The binder covered a surface of Succinivibrionaceae peptide deformylase made up of an acidic helix end and loop, an exposed stretch of loop backbone, and a helix bearing basic and hydrophobic side chains. All structures and binding outcomes described here were computed, not measured.

Target sequence: MAIREVITYPDDTLRKPCTEVTEFNDELKTLTDDMFDTMYEFEGIGLAGPQIGVNKRIVVIDIPEEDGSQGNNKLVIINPVIKKLEGEKVESQEGCLSVPGYQDTVERFERATVEYQDLQGNHCVFDNVDGLFAICLQHEIDHLEGKLFIDKLSRLKRDRLKKKFEKIKKEQRAAAE

Starting minibinder, 78 residues: GEAERKAALRASVEEYVPRFEELERRLRAEGIQPAPAAERARATLEFYQRDLPLTAEDLARAQRNMERQVEYFELLLQ

Here is the predicted structure of the unmutated complex.
Amino acid sequence: MAIREVITYPDDTLRKPCTEVTEFNDELKTLTDDMFDTMYEFEGIGLAGPQIGVNKRIVVIDIPEEDGSQGNNKLVIINPVIKKLEGEKVESQEGCLSVPGYQDTVERFERATVEYQDLQGNHCVFDNVDGLFAICLQHEIDHLEGKLFIDKLSRLKRDRLKKKFEKIKKEQRAAAE
Amino acid sequence: GEAERKAALRASVEEYVPRFEELERRLRAEGIQPAPAAERARATLEFYQRDLPLTAEDLARAQRNMERQVEYFELLLQ
Repeated sequence: MAIREVITYPDDTLRKPCTEVTEFNDELKTLTDDMFDTMYEFEGIGLAGPQIGVNKRIVVIDIPEEDGSQGNNKLVIINPVIKKLEGEKVESQEGCLSVPGYQDTVERFERATVEYQDLQGNHCVFDNVDGLFAICLQHEIDHLEGKLFIDKLSRLKRDRLKKKFEKIKKEQRAAAE
Repeated sequence: GEAERKAALRASVEEYVPRFEELERRLRAEGIQPAPAAERARATLEFYQRDLPLTAEDLARAQRNMERQVEYFELLLQ
């Protein structure tokens, strides 16, 4: 099990649509184990393949218990498709491991129905789920479509963030040389 | 032991929270909404004060993430 490097905005890898997983093998299991370890290391509740440079339709989620503990709700979500979004649009305070240090309010649907495959390739469904899980599903599946939560912000905020993160990347590249 | 680890976590949170509060204030002054690092650090301490186990790895991870958060804020302020 290994901690993978988290790719940060504005890296173009985050913008590429993902391809489907077609082989449900030991390599896939190892990859998802690494994704959980990476997610836990950075104190996240979800992680998508593009965030570690794997442009495959792979998501891992572990919603904390009410007491804040993690480890009991691990889900591997392969090839997910949102079938239905329902309920009111709600405000969600979101951050992202790929947009470090930043958080903002975006709108999400209250409820979601998602078809997916598990680690063995079996077809499964999350039927009309709600709460933090429904929001997390929408956030993580957006990554598979090349979308980030900051895309939902005003143009002014997006332009400011782009300038900040481009400067950070330029300086990190210069420091590494 | 565990009591020493919980004391170390408290010491780290007490060190980092004022730093987070100042960096968060500066980010807001520049119109950048910061991740709520001070609030998160306090919540982490409160979680483990409820007589829940704190492993050596839990402590190390919490300390690494507080350090990372300072770095993220400092980069955004440049």

In the starting model, the loop after the binder's first helix ran along target Gly101 to Asp104, and its second helix reached target Asp67 to Ser69. Its third helix presented arginines to target Glu41 and leucines to target Phe165 and Ile168. Each step mutated the template, meaning the best binder so far, which was replaced only when a variant surpassed it.

Step 1 introduced p.Ile32Lys + p.Phe47Leu, and the predicted effect was strongly unfavorable for binding. Binder Ile32 had rested against target Tyr102, Arg160 and Lys164, and binder Phe47 against target Asp67, Gly68 and Ser69. The variant could not be placed reliably. A lysine beside basic residues may have been repelled, although its effect was inseparable from the loss of the aromatic ring.

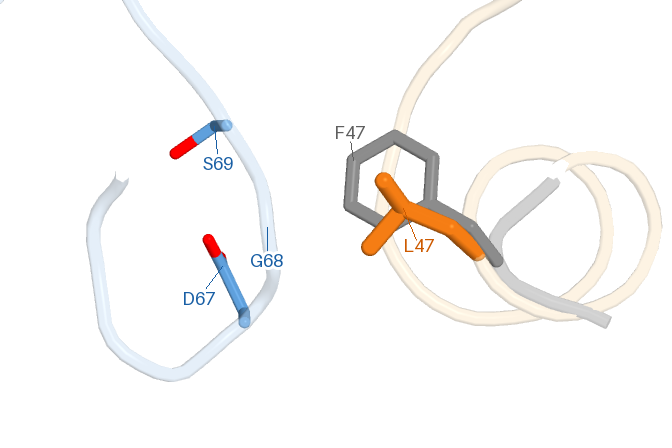
Mutation p.Phe47Leu overlaid on the template pose, with the old side chain gray, the new one orange and target Asp67, Gly68 and Ser69 blue. In every panel, a dashed line is a polar contact in that particular model; the text counts only contacts that most of the models share.

In step 2, p.Gly31Tyr + p.Gln33Leu greatly weakened predicted affinity. In the binder loop, Gly31 had hydrogen-bonded through its backbone to target Arg160, while Gln33 paired backbones with target Gln103 and touched Asp104. No dependable binding mode emerged. Bulk in place of glycine, or a nonpolar side chain among polar neighbors, may have disturbed this arrangement.

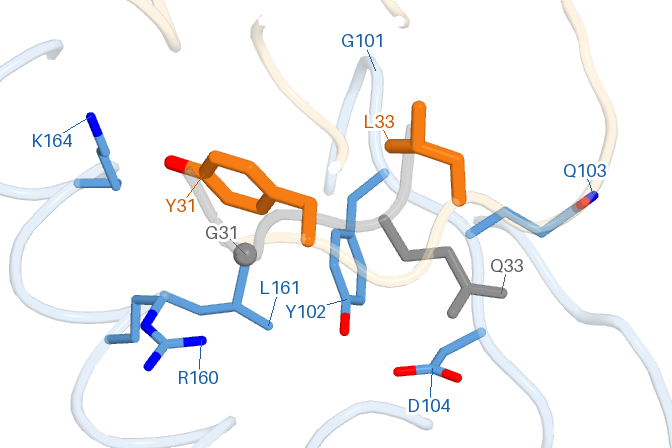
Mutations p.Gly31Tyr + p.Gln33Leu overlaid near target Gly101 to Asp104, Arg160, Leu161 and Lys164.

Step 3, p.Glu30Met + p.Phe73Tyr, was expected to weaken the complex severely. Glu30, in binder helix 1, had formed a salt bridge with target Lys164, and Phe73, in helix 3, had lain against target Gly101. The new contacts were uncertain, but methionine offered no charge, and the tyrosine hydroxyl may have been hard to accommodate.

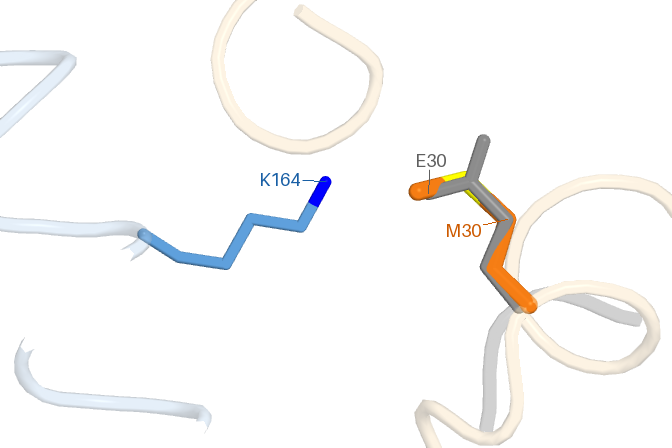
Mutation p.Glu30Met overlaid beside target Lys164.

With p.Pro36Leu + p.Leu75Phe in step 4, the modelled association seemed to deteriorate sharply. Pro36, in the binder loop, had contacted target Gln103, and Leu75, in helix 3, target Ile168. Either larger side chain might have crowded its partner, but no trustworthy pose was available to show this.

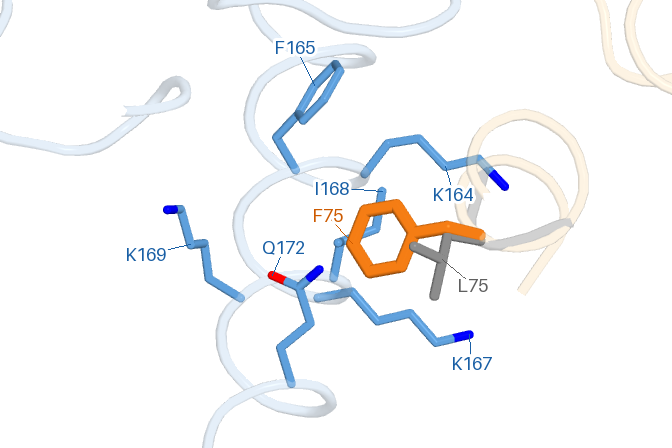
Mutation p.Leu75Phe overlaid near target Lys164, Phe165, Lys167, Ile168 and Gln172.

The step 5 variant, p.Asn65Phe + p.Arg68Leu, was predicted to bind far less tightly than the template. Both original helix 3 residues had hydrogen-bonded to the backbone of target Glu41, and binder Arg68 had also paired with its carboxylate. The phenylalanine instead leaned on target Phe42 and Glu43, and the leucine on Phe42. Nonpolar contact apparently could not replace polar bonds at this acidic site.

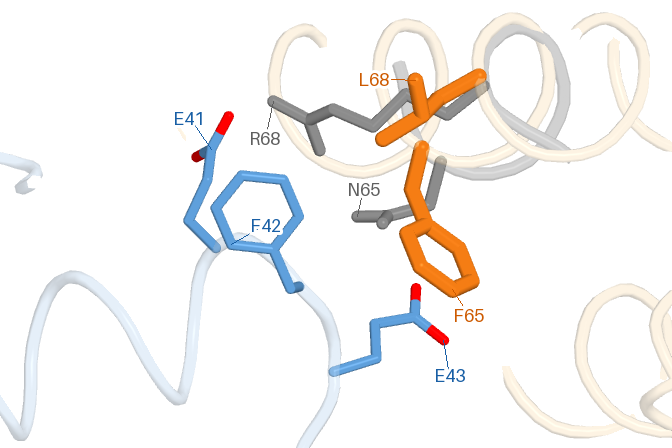
Mutations p.Asn65Phe + p.Arg68Leu with target Glu41, Phe42 and Glu43.

For p.Gly31Trp + p.Arg64His in step 6, the computed effect was highly unfavorable. The tryptophan lay against target Arg160 without the backbone hydrogen bond that glycine had made. In helix 3, the histidine only grazed target Glu41, where arginine had formed a salt bridge. Binder Glu57 no longer sat close to that like charge, but any relief seemed insufficient to offset the lost bonds.

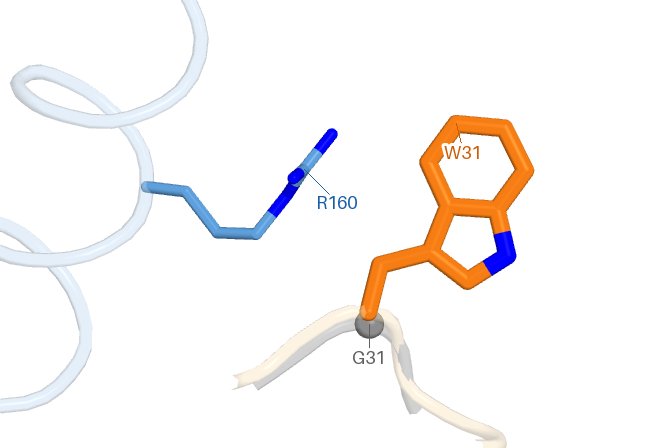
Mutation p.Gly31Trp with target Arg160.

In step 7, p.Arg61Met + p.Arg64Asn markedly lowered predicted affinity. Both binder arginines had engaged target Glu41, the first by packing and the second by charge pairing. The variant found no convincing position, plausibly because helix 3 had lost positive charge opposite an acidic patch.

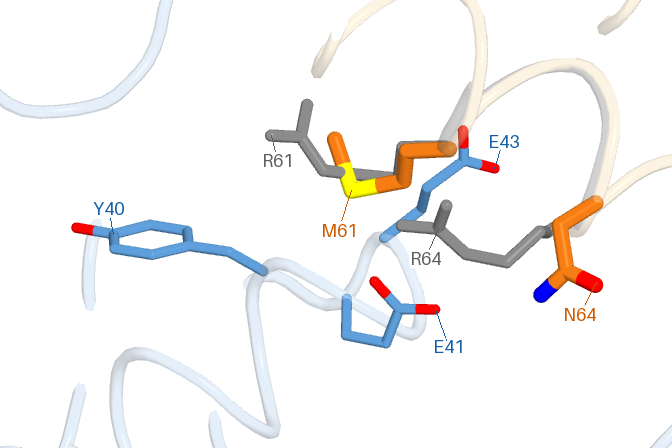
Mutations p.Arg61Met + p.Arg64Asn overlaid near target Tyr40, Glu41 and Glu43.

Step 8, p.Pro36Gly + p.Leu52Arg, was expected to strengthen the complex. Binder Gly36 made a backbone hydrogen bond to target Gln103, which proline, lacking an amide hydrogen, had merely touched. In the next binder loop, Leu52 had had no stable partner, whereas Arg52 formed a salt bridge with target Asp67. Binder Gln78 also gained a backbone hydrogen bond to target Lys164. Either mutation could have contributed, and both entered the template.

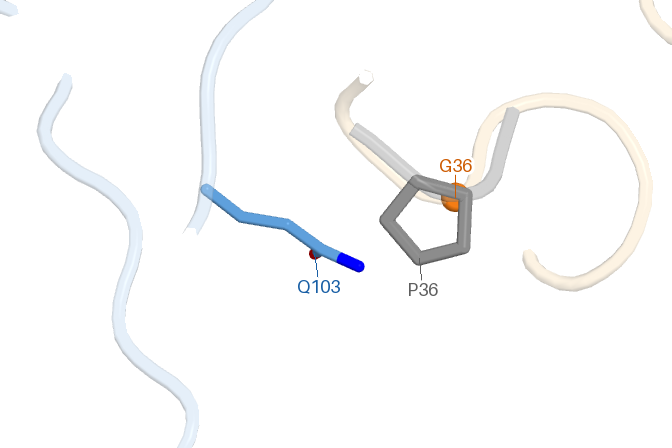
Mutation p.Pro36Gly with target Gln103.

With p.Arg64Val + p.Leu77Pro in step 9, the modelled association appeared much poorer, and the binder's placement became uncertain. Valine could not reproduce the salt bridge to target Glu41. Binder Leu77 had only brushed target Lys164, but proline may have distorted the end of helix 3.

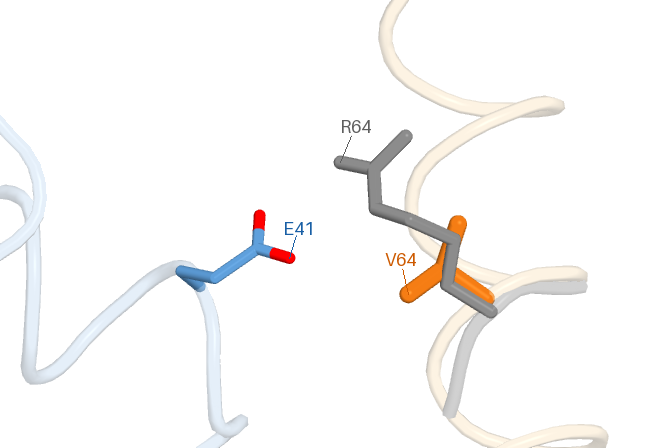
Mutation p.Arg64Val overlaid beside target Glu41.

The step 10 variant, p.Glu30Leu + p.Gly36Thr, was computed to bind less tightly than the template. Binder position 30 exchanged its salt bridge with target Lys164 for a backbone hydrogen bond to Arg160, and binder Leu76 lost contact with target Ile168. The threonine preserved the backbone bond to target Gln103, so the missing charge was a plausible, though unisolated, cause.

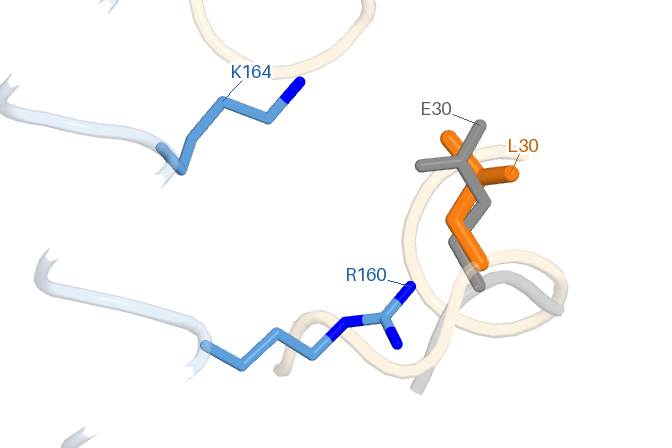
Mutation p.Glu30Leu with target Arg160 and Lys164.

Step 11 introduced p.Ala35Gly + p.Arg61Lys, with a strongly unfavorable predicted effect. Binder Ala35 had nestled against target Gly101 and paired backbones with it, while binder Arg61 had touched target Glu41. No reliable pose remained, although lysine conserved the charge. Adjacent glycines may have made the loop too flexible, or arginine's shape may have mattered.

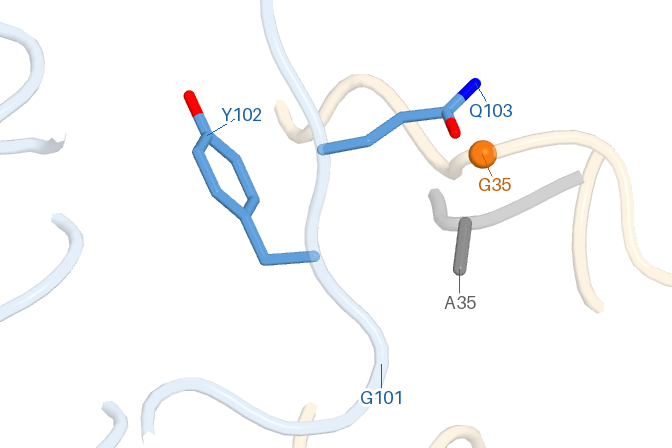
Mutation p.Ala35Gly overlaid near target Gly101, Tyr102 and Gln103.

In step 12, p.Thr44Lys + p.Tyr72Asp improved predicted affinity. Thr44, in binder helix 2, had made no persistent contact, whereas Lys44 formed a salt bridge with target Glu43. In helix 3, Asp72 kept the tyrosine's contact with target Pro100 but not with Gly101. Binder Arg68 lost its packing against target Glu41, and binder Gln78 its bond to target Lys164. The new charge pair may have outweighed these losses, although neither mutation was tested alone. Both were carried forward.

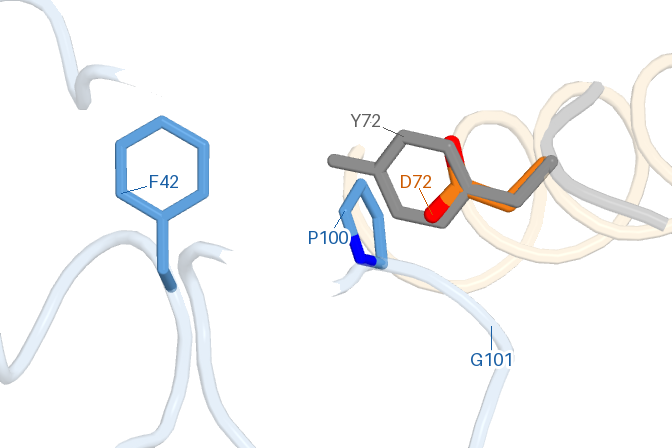
Mutation p.Tyr72Asp with target Phe42, Pro100 and Gly101.

Step 13, p.Leu76Gln + p.Gln78Arg, was expected to weaken the complex greatly. Leu76, in binder helix 3, had sat among target Gly101, Phe165 and Ile168. Glutamine gave up that packing, touching target Lys164 and hydrogen-bonding to the backbones of Pro100 and Gly101. The terminal arginine retained the backbone bond to target Lys167, suggesting that lost hydrophobic contact was the larger cost.

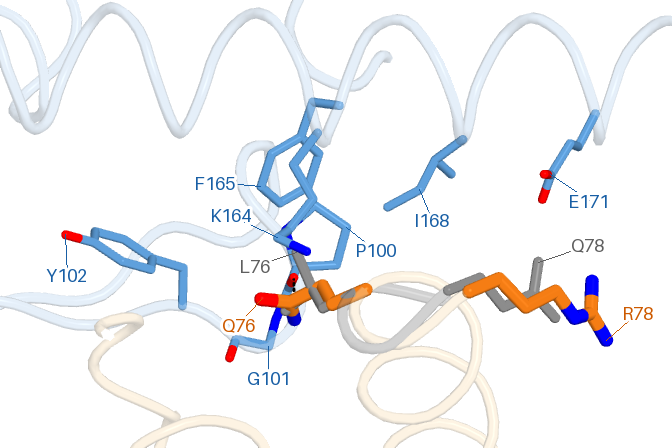
Mutations p.Leu76Gln + p.Gln78Arg with target Pro100 to Tyr102, Lys164, Phe165, Ile168 and Glu171.

With p.Arg61Val + p.Leu76Ser in step 14, the computed association seemed to deteriorate severely, leaving no credible pose. Valine removed a long, basic side chain from beside target Glu41, and serine was probably too small and polar to replace leucine against target Phe165 and Ile168.

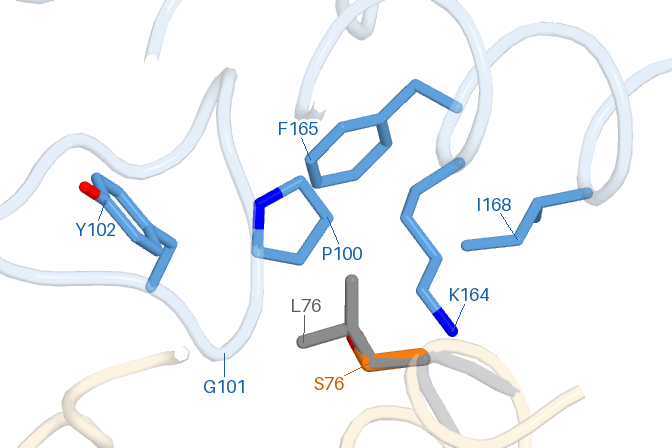
Mutation p.Leu76Ser overlaid near target Pro100 to Tyr102, Lys164, Phe165 and Ile168.

The step 15 variant, p.Ile32Ala + p.Arg61Leu, was predicted to bind less tightly than the template. The alanine reached target Tyr102 but no longer Arg160 or Lys164, while the leucine still touched target Glu41, without a complementary charge. The binder loop gained backbone bonds elsewhere, including to target Gln93 and Lys157, but lost those from Gly31 to target Arg160 and from Ala35 to target Gly101. Isoleucine may therefore have helped hold the loop in register.

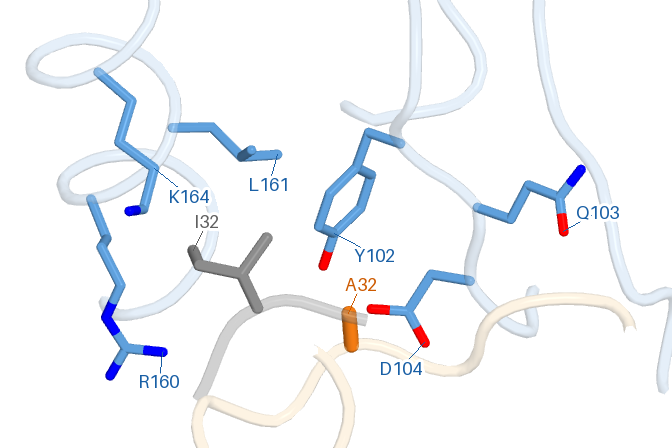
Mutation p.Ile32Ala with target Tyr102 to Asp104, Arg160, Leu161 and Lys164.

For p.Phe47Val + p.Gln78Thr in step 16, the predicted effect was about neutral. The valine kept contact with target Asp67 but not Gly68 or Ser69, which binder Arg52 engaged instead, giving up its salt bridge. The threonine retained the backbone bond to target Lys167 and added a hydrogen bond to Glu171. Gains and losses seemingly balanced, and the template was kept.

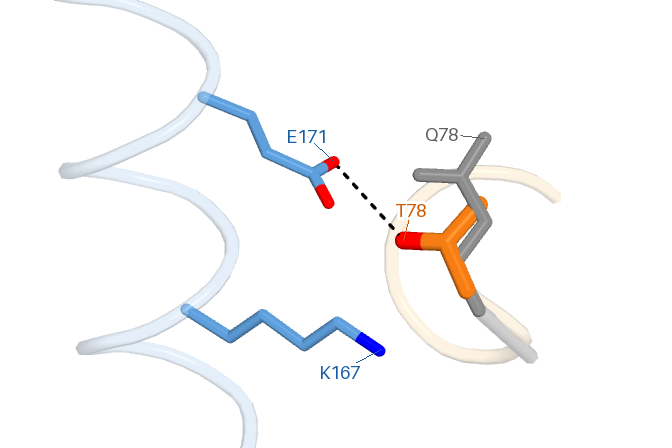
Mutation p.Gln78Thr with target Lys167 and Glu171.

The best design overall came from step 12 and carried p.Pro36Gly + p.Thr44Lys + p.Leu52Arg + p.Tyr72Asp. It had a confidently modelled interface and was predicted to bind better than the starting design.

Final sequence: GEAERKAALRASVEEYVPRFEELERRLRAEGIQPAGAAERARAKLEFYQRDRPLTAEDLARAQRNMERQVEDFELLLQ

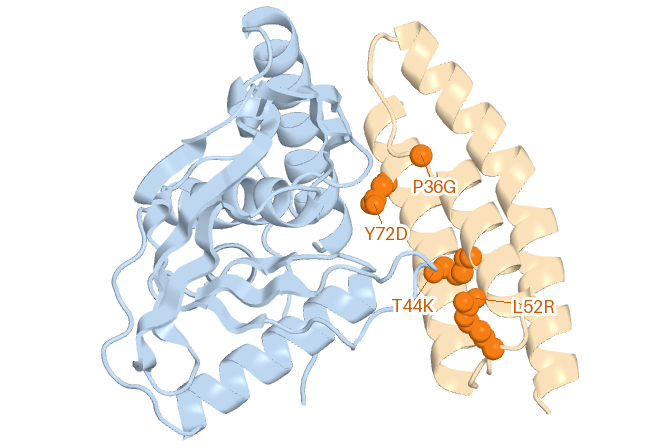
The whole final complex, with the target pale blue, the binder pale orange and side chains that differed from the start as orange spheres.

Because mutations always came in pairs, preferences at individual positions remained inferences. The predictions favored basic side chains facing the target's acidic surface: binder Arg61, Arg64 and Arg68 around target Glu41, supported by the polar binder Asn65, with Lys44 opposite target Glu43 and Arg52 opposite target Asp67. Both improvements included a new salt bridge from a previously unengaged position. At the target's basic and hydrophobic helix, they favored an acidic binder Glu30 for target Lys164 and a nonpolar binder Leu76 for target Phe165 and Ile168. Along target Gly101 to Gln103, they favored a backbone-bonded binder loop with Gly31, a bulky aliphatic Ile32, Gln33, a small Ala35 and Gly36.

Binder positions 47, 72 and 78 tolerated change in some combinations. The predictions disfavored variants that replaced the arginines around target Glu41, neutralized binder Glu30, enlarged binder Gly31, shortened or charged binder Ile32, or made binder Leu76 polar, even when new contacts appeared in exchange.